# Nanobody substitutions against a Bacteroidota host attachment protein

Target, a host attachment protein from Bacteroidota (possibly one domain of it): MRKNIGIWIDTKQAFIIKVTNNNHSIKKIESNIETRERVPGESKKYGRFGGQYMTFEKNKLNRRNIQTKKFFKQLLKEIINCDNVVLFGPSKMKKLFKKEIKSNMLVKDKLIGVYKSELLTENQLIAWVKDFYNKTTL

Starting nanobody, numbered sequentially along its chain: EVQLVESGGGLVQPGRSLTLSCAASGFKSGVSYVGWYRQAPGKQRELVAAIVFFGIEYADSVKGRFTISRDNAKNSIYLQMNSLRPEDTALYYCAAGVDPDEDELYWGQGTQVTVSS

The predicted pose of the binder on its target:
């Protein structure tokens, strides 16, 4: 039996859809990536220490990068034992995760598609992944 | 070992039809891109037709005359070529893979199509 996975992904979450000939499952994983928000003082003009403002923005960016890598590490655990994975979603997150997959020698050959998709209901997400794998047999 | 084997080429008169077939075997994972390419003497290989997940693409020069199809039960890809012209003369290749722009495709050895009086 082939273990086929679809991952719908955006900045806030991923849905992991596993399908086999007889069964399916769906699982949600939160990204826990901080949304972009202004903290008090973050947008202040260059005052005492312009370097401190630049360091604050750099530290915020580093934190989001760490959170993104942690999120991707969780997703990689979901696909390590599968045969195929397809990515879909509305944002650049699918392309960022594609890059993460392609750089990992254990999973790089498992990725068989990346597509645009807005958020769907859970039943529609399952149907999308089933439709994809029905059309990609060779 | 992955193999793509083309067949159905030959010598035909202008205006006639041919069907090319491509038998696929040895794939361990799914493929989301299949296509037919051709290369005329002295020219670069060009896309003729492709099936992608959401649709089918044709080169402008073959639209309305050529039809690509696939039969997943037979692991086969077809190119129906109608109203053949001398400029369709080329070596025709079957290709399969995931992303033709970013990944290597698997290729067949090719089948010759010659359209001549």
């Amino acid at each position: 039996m082939r273990k086929n996975i679809g991952i719908w992904i955006d900045t806030k979450q991923a849905f992991i859809i596993k399908v086999t000939n007889n069964n399916h499952s769906i699982k949600k994983i939160e990204s826990n990536i901080e949304t972009r928000e202004r903290v008090p003082g973050e947008s202040k003009k260059y005052g005492r220490f312009g370097g401190q403002y630049m360091t604050f923005e750099k530290n915020k960016l580093n934190r989001r990068n760490i959170q993104t890598k942690k999120f991707f590490k969780q997703l990689l655990k979901e696909i390590i034992n599968c045969d195929n994975v397809v990515l879909f979603g509305p944002s650049k997150m699918k392309k960022l995760f594609k890059k993460e997959i392609k750089s990992n020698m254990l999973v790089k050959d498992k990725l068989i598609g990346v597509y645009k998709s807005e958020l769907l209901t859970e039943n529609q997400l399952i149907a999308w992944v089933k439709d994809f794998y029905n059309k990609t047999t060779l | 070992e992955v193999q793509l084997v083309e067949s159905g080429g030959g010598l035909v008169q202008p205006g006639r039809s041919l069907t090319l077939s491509c038998a696929a075997s040895g794939f361990k994972s799914g493929v989301s891109y299949v296509g037919w390419y051709r290369q005329a003497p002295g020219k670069q290989r060009e896309l003729v037709a492709a099936i992608v997940f959401f649709g089918i693409e044709y080169a402008d020069s073959v639209k309305g005359r050529f039809t690509i199809s696939r039969d997943n039960a037979k692991n086969s890809i077809y190119l129906q070529m109608n109203s053949l012209r001398p400029e369709d003369t080329a070596l025709y290749y079957c290709a399969a893979g995931v992303d033709p722009d970013e990944d290597e495709l698997y290729w067949g050895q090719g089948t010759q199509v010659t359209v001549s009086s």

All structures and outcomes here are computed rather than measured, so real binding may differ.

## 1. F54Y

Binder Phe54, in CDR2, rests against Tyr115 on a target strand. What does F54Y do?

Prediction: The mutant ranks better and becomes the parent. Tyr54 keeps the Tyr115 contact, while binder Val31 and Arg70 gain contacts with target Thr137. The added hydroxyl has no evident partner, so the benefit may be indirect.

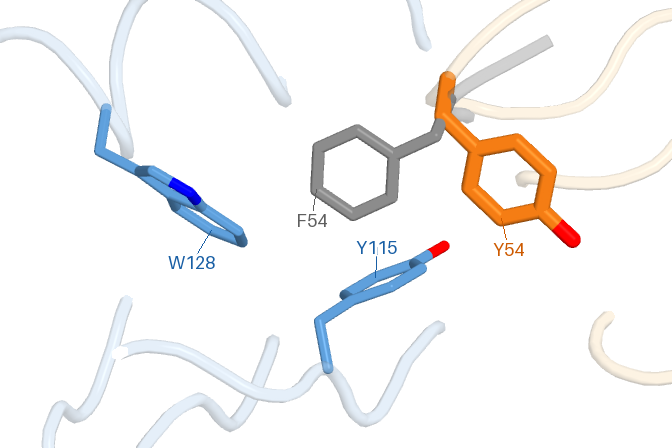
F54Y near target Tyr115 and Trp128, with the old side chain gray, the new one orange and target residues blue. The close-ups each come from a single predicted structure, whose polar contacts are dashed; some don't hold up in repeat predictions, and the text doesn't count them.

## 2. K28R+G30F+Y54Q

In the binder's CDR1, Lys28 grazes target Arg2 and the Gly30 backbone hydrogen-bonds to target Asn84. Binder Tyr54 meets target Tyr115. How does K28R+G30F+Y54Q fare?

Prediction: It ranks worse, and the parent stays. No reliable complex emerges, so contacts cannot show which substitution is responsible.

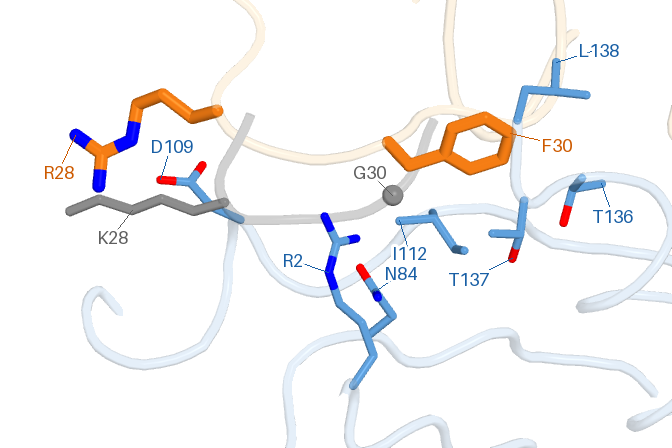
G30F and K28R with target residues including Arg2, Asn84 and Ile112.

## 3. E104D

Binder Glu104, in CDR3, has no lasting contact with the target. Does shortening it through E104D matter?

Prediction: Predicted affinity increases, and E104D is carried forward. Asp104 forms salt bridges with target Lys98 and Lys102, suggesting that the shorter acid suits this positive helical patch. The binder also shifts: Ser29 gains a hydrogen bond to target Asn84 and Ser32 a backbone bond to target Ile112, while Gly30 and Val31 lose their bonds to the target.

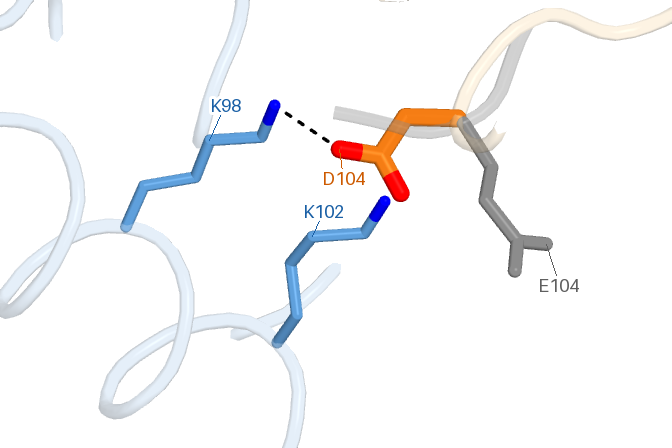
E104D beside target Lys98 and Lys102, with the old binder laid onto the new pose.

## 4. S32M+G97Y+V98E

Binder Ser32, in CDR1, hydrogen-bonds to target Ile112 and Tyr115. In CDR3, Gly97 brushes target Ile112, and Val98 lies along target Leu111 to Val114. What follows from S32M+G97Y+V98E?

Prediction: The predicted effect is strongly negative, with no dependable placement of the binder. Added bulk or a charge against a nonpolar stretch could be responsible, but the effects are not separated here.

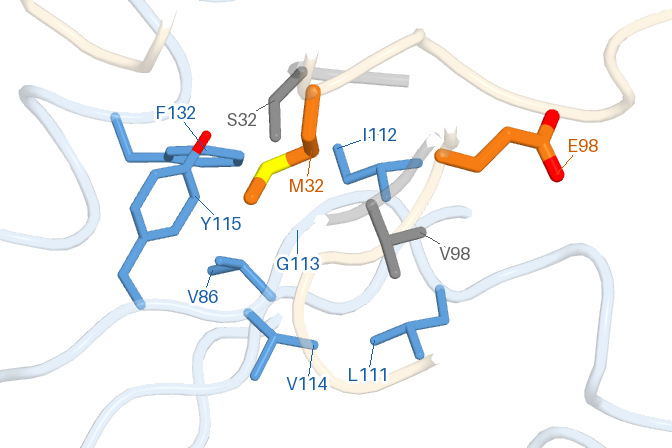
S32M and V98E laid onto the parent's pose, near target Ile112, Val114, Tyr115 and Phe132.

## 5. G30F

Binder Gly30 now makes only glancing contact with target Ile112. What happens with G30F alone?

Prediction: Predicted affinity decreases. Phe30 reaches target Thr136 and Leu138, but binder Ser29 loses its bond to target Asn84, and framework Asn72 loses its packing against target Thr137. The new contacts apparently do not repay those losses.

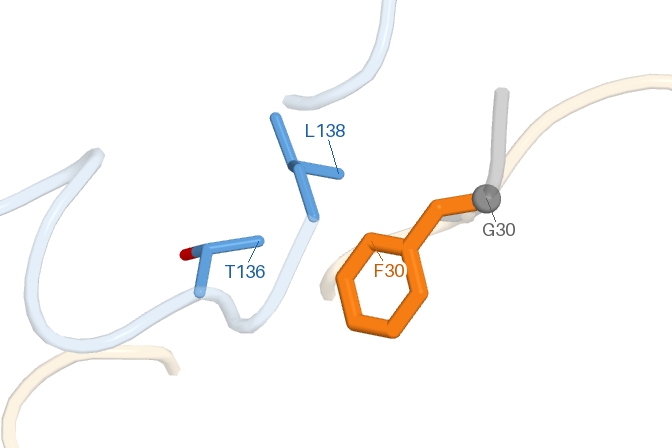
G30F with target Thr136 and Leu138.

## 6. D99L

Binder Asp99, in CDR3, forms a salt bridge with target Lys98 and leans on target Val114. How does D99L compare?

Prediction: It ranks far worse, and its binding arrangement is uncertain. Leucine is similar in size but uncharged, so losing the salt bridge is the likely cause.

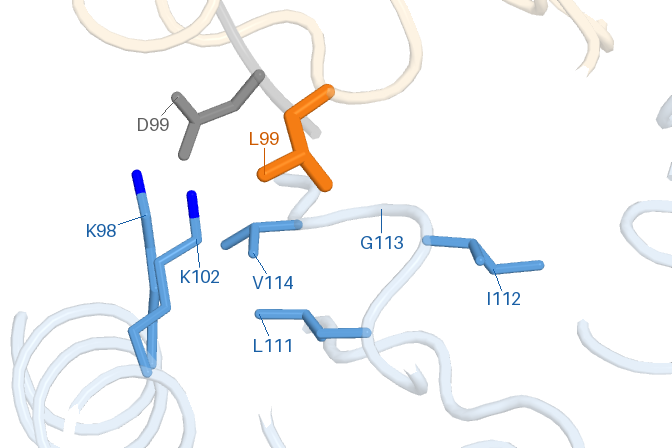
D99L among target residues including Lys98, Lys102 and Val114.

## 7. G30R+F53M+D101E

Binder Gly30 skims target Ile112, and CDR3's Asp101 pairs with target Lys98. Phe53, in CDR2, nestles among target Tyr115, Trp128, Phe132 and Lys135. What is the effect of G30R+F53M+D101E?

Prediction: Predicted affinity decreases sharply, and the modelled complex is unreliable. Removing a ring from the aromatic cluster is a plausible cause, though either other substitution may contribute.

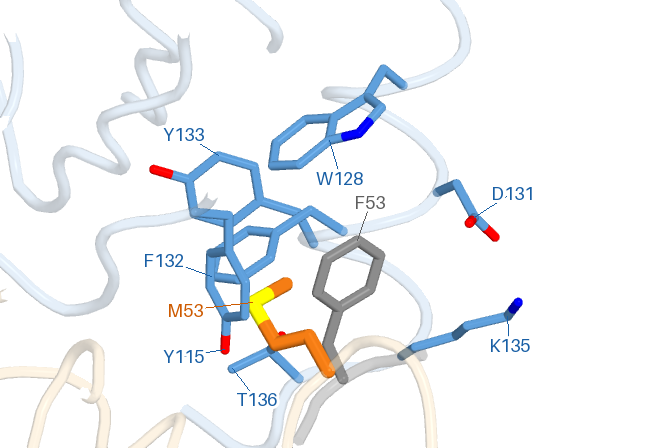
F53M laid onto the parent's pose, near target Tyr115, Trp128, Phe132 and Lys135.

## 8. G97L

Binder Gly97 only just reaches target Ile112. What does giving it a side chain through G97L do?

Prediction: The mutant ranks far worse and has no well-defined position on the target. The faint original contact does not explain this. Glycine may permit a CDR3 shape that leucine cannot adopt.

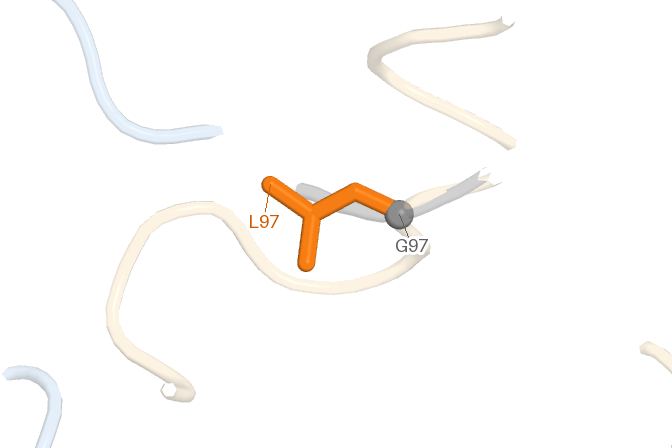
G97L laid onto the parent's pose, with no target residue close enough to draw.

## 9. S29H+S32I+F53W

Binder Ser29 hydrogen-bonds to target Asn84, binder Ser32 to target Ile112 and Tyr115, and binder Phe53 sits in the aromatic cluster. Where does S29H+S32I+F53W rank?

Prediction: It ranks far worse than the parent, without a trustworthy complex. Every side chain grows and both serine hydroxyls disappear, so crowding and lost hydrogen bonds are both possible reasons.

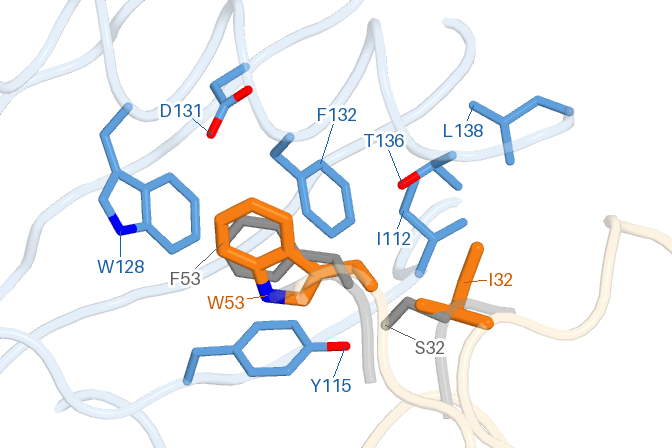
F53W and S32I with target residues including Ile112, Tyr115, Trp128 and Phe132.

## 10. S32N

Besides bonding to the target's Ile112 backbone and Tyr115, binder Ser32 fits against target Phe132. What comes of S32N alone?

Prediction: The predicted effect is strongly negative, leaving the interface unresolved. Asparagine can also hydrogen-bond, so this site probably depends on serine's small size and geometry as well as its polarity.

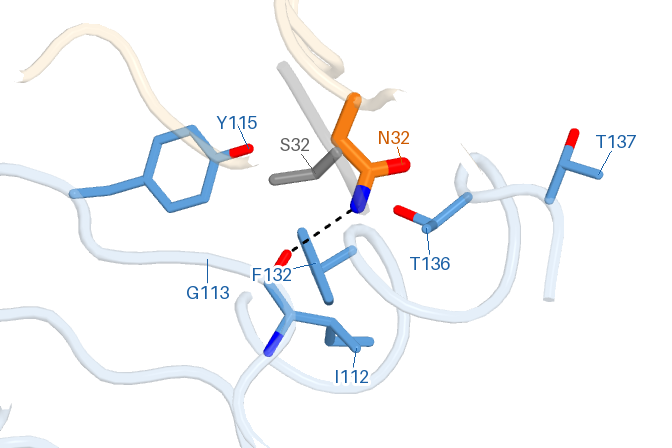
S32N near target Ile112, Gly113, Tyr115 and Phe132.

## 11. L105F

Binder Leu105, in CDR3, has no consistent target partner. Does L105F make a difference?

Prediction: The mutant ranks worse. Phe105 also lacks a partner, but binder Asp99 and Glu102 gain salt bridges to target Lys95, while binder Val98 loses packing against target Val114. The ring may rearrange CDR3 at the cost of more useful packing.

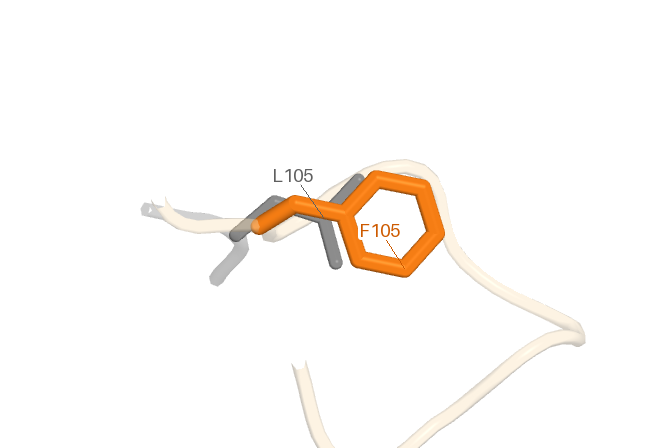
L105F, with no target residue near enough to draw.

## 12. F53V

The ring of binder Phe53 touches target Tyr115 and the helical residues Trp128, Phe132 and Lys135. How does F53V perform?

Prediction: Predicted affinity decreases greatly, and the binder cannot be placed reliably. Valine is hydrophobic but probably too short to span the target's strand and helix.

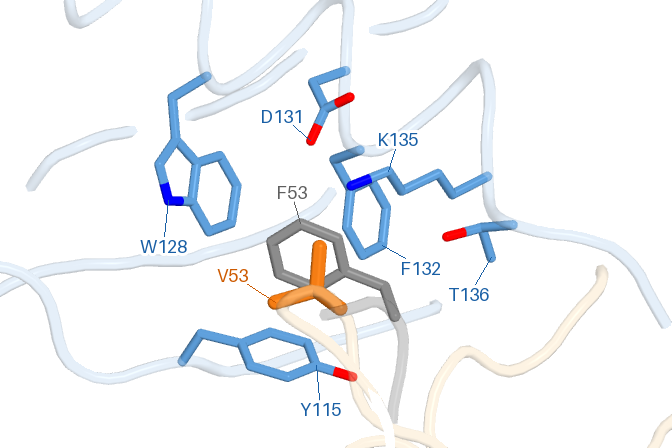
F53V with target residues including Tyr115, Trp128, Phe132 and Lys135.

## 13. S29Y+V52F+F53V

Binder Ser29 bonds to target Asn84. In CDR2, Val52 lightly contacts target Tyr115, and Phe53 occupies the aromatic cluster. What does S29Y+V52F+F53V yield?

Prediction: It ranks far worse, with no clear binding arrangement. F53V alone could account for this, and the rings added elsewhere do not compensate.

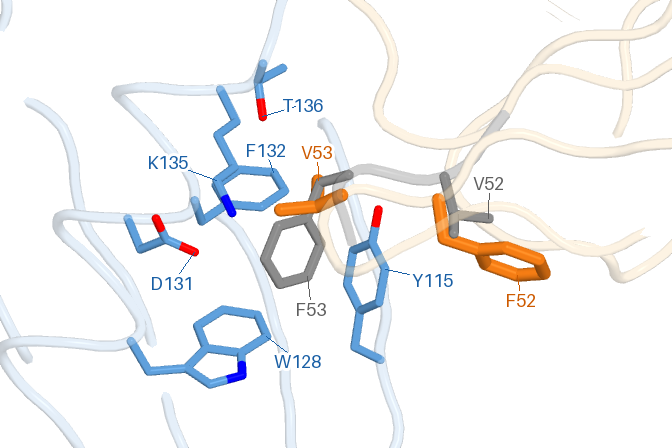
F53V and V52F near target Tyr115, Trp128 and Phe132.

## 14. V52D+Y54V+E57K

In the binder's CDR2, Val52 grazes target Tyr115, Tyr54 rests on it, and Glu57 has no stable target contact. What results from V52D+Y54V+E57K?

Prediction: The predicted effect is positive, making this the new parent. Asp52 and Val54 both lie against target Tyr115. Binder Phe53 adds a backbone hydrogen bond to that tyrosine and contact with target Asp131, while binder Ser29 bonds to the target's Asp83 backbone. CDR2 may sit more snugly, though no single substitution can be credited.

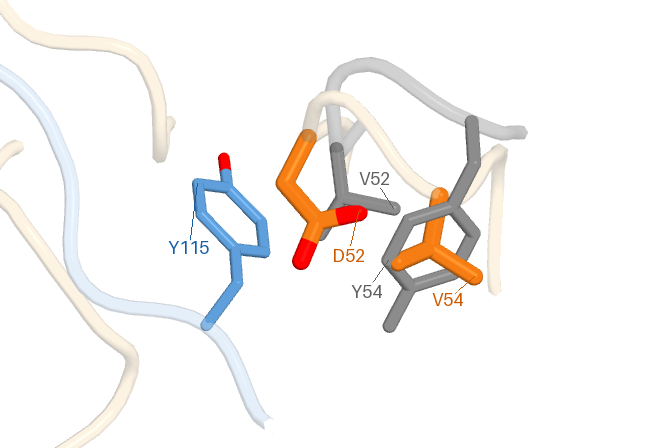
Y54V and V52D beside target Tyr115.

## 15. S32P

Binder Ser32 still bonds to target Ile112 through both backbone and side chain, and also to target Tyr115. What does S32P do?

Prediction: Predicted affinity decreases steeply, and no credible complex emerges. Proline has neither a backbone NH nor a hydroxyl, so it probably dismantles this network.

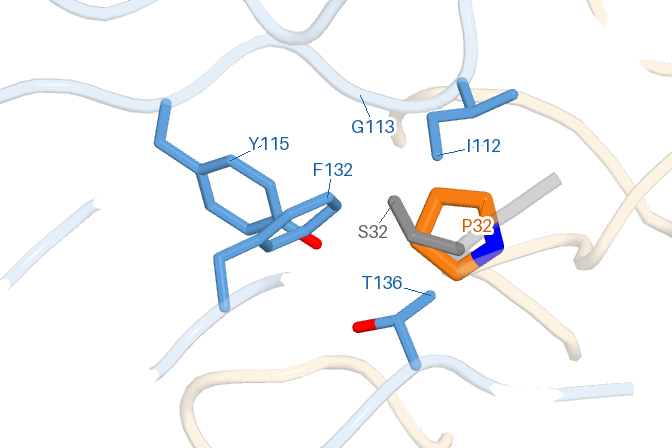
S32P near target Ile112, Gly113, Tyr115 and Phe132.

## Which design ranks highest?

Mutant 14 does, ranking far better than the start, from which it differs by V52D+F54V+E57K+E104D. Its interface is predicted with confidence.

Its sequence: EVQLVESGGGLVQPGRSLTLSCAASGFKSGVSYVGWYRQAPGKQRELVAAIDFVGIKYADSVKGRFTISRDNAKNSIYLQMNSLRPEDTALYYCAAGVDPDEDDLYWGQGTQVTVSS

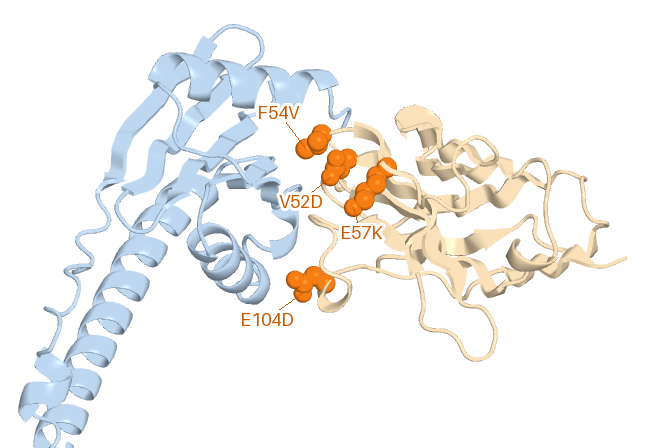
The final complex, with the target pale blue, the binder pale orange and side chains that differ from the start as orange spheres.

## What does this target want from a binder?

The predictions favor phenylalanine at binder position 53, set among target Tyr115, Trp128 and Phe132, and a small serine at 32, bonded to the target's Ile112 backbone. Binder Val98 provides nonpolar packing and a backbone bond to target Val114, although it is never varied alone. Aspartates are favored at binder positions 99 and 104, facing target Lys98. Binder position 54 is more permissive: tyrosine and, alongside other substitutions, valine both appear in improved designs.

The predictions disfavor asparagine or proline at binder position 32, shrinking Phe53 to valine, and swapping the charge of Asp99 for leucine. They also disfavor the bulkier residues tried at binder Gly30, Gly97 and Leu105, where little direct contact does not imply freedom to change.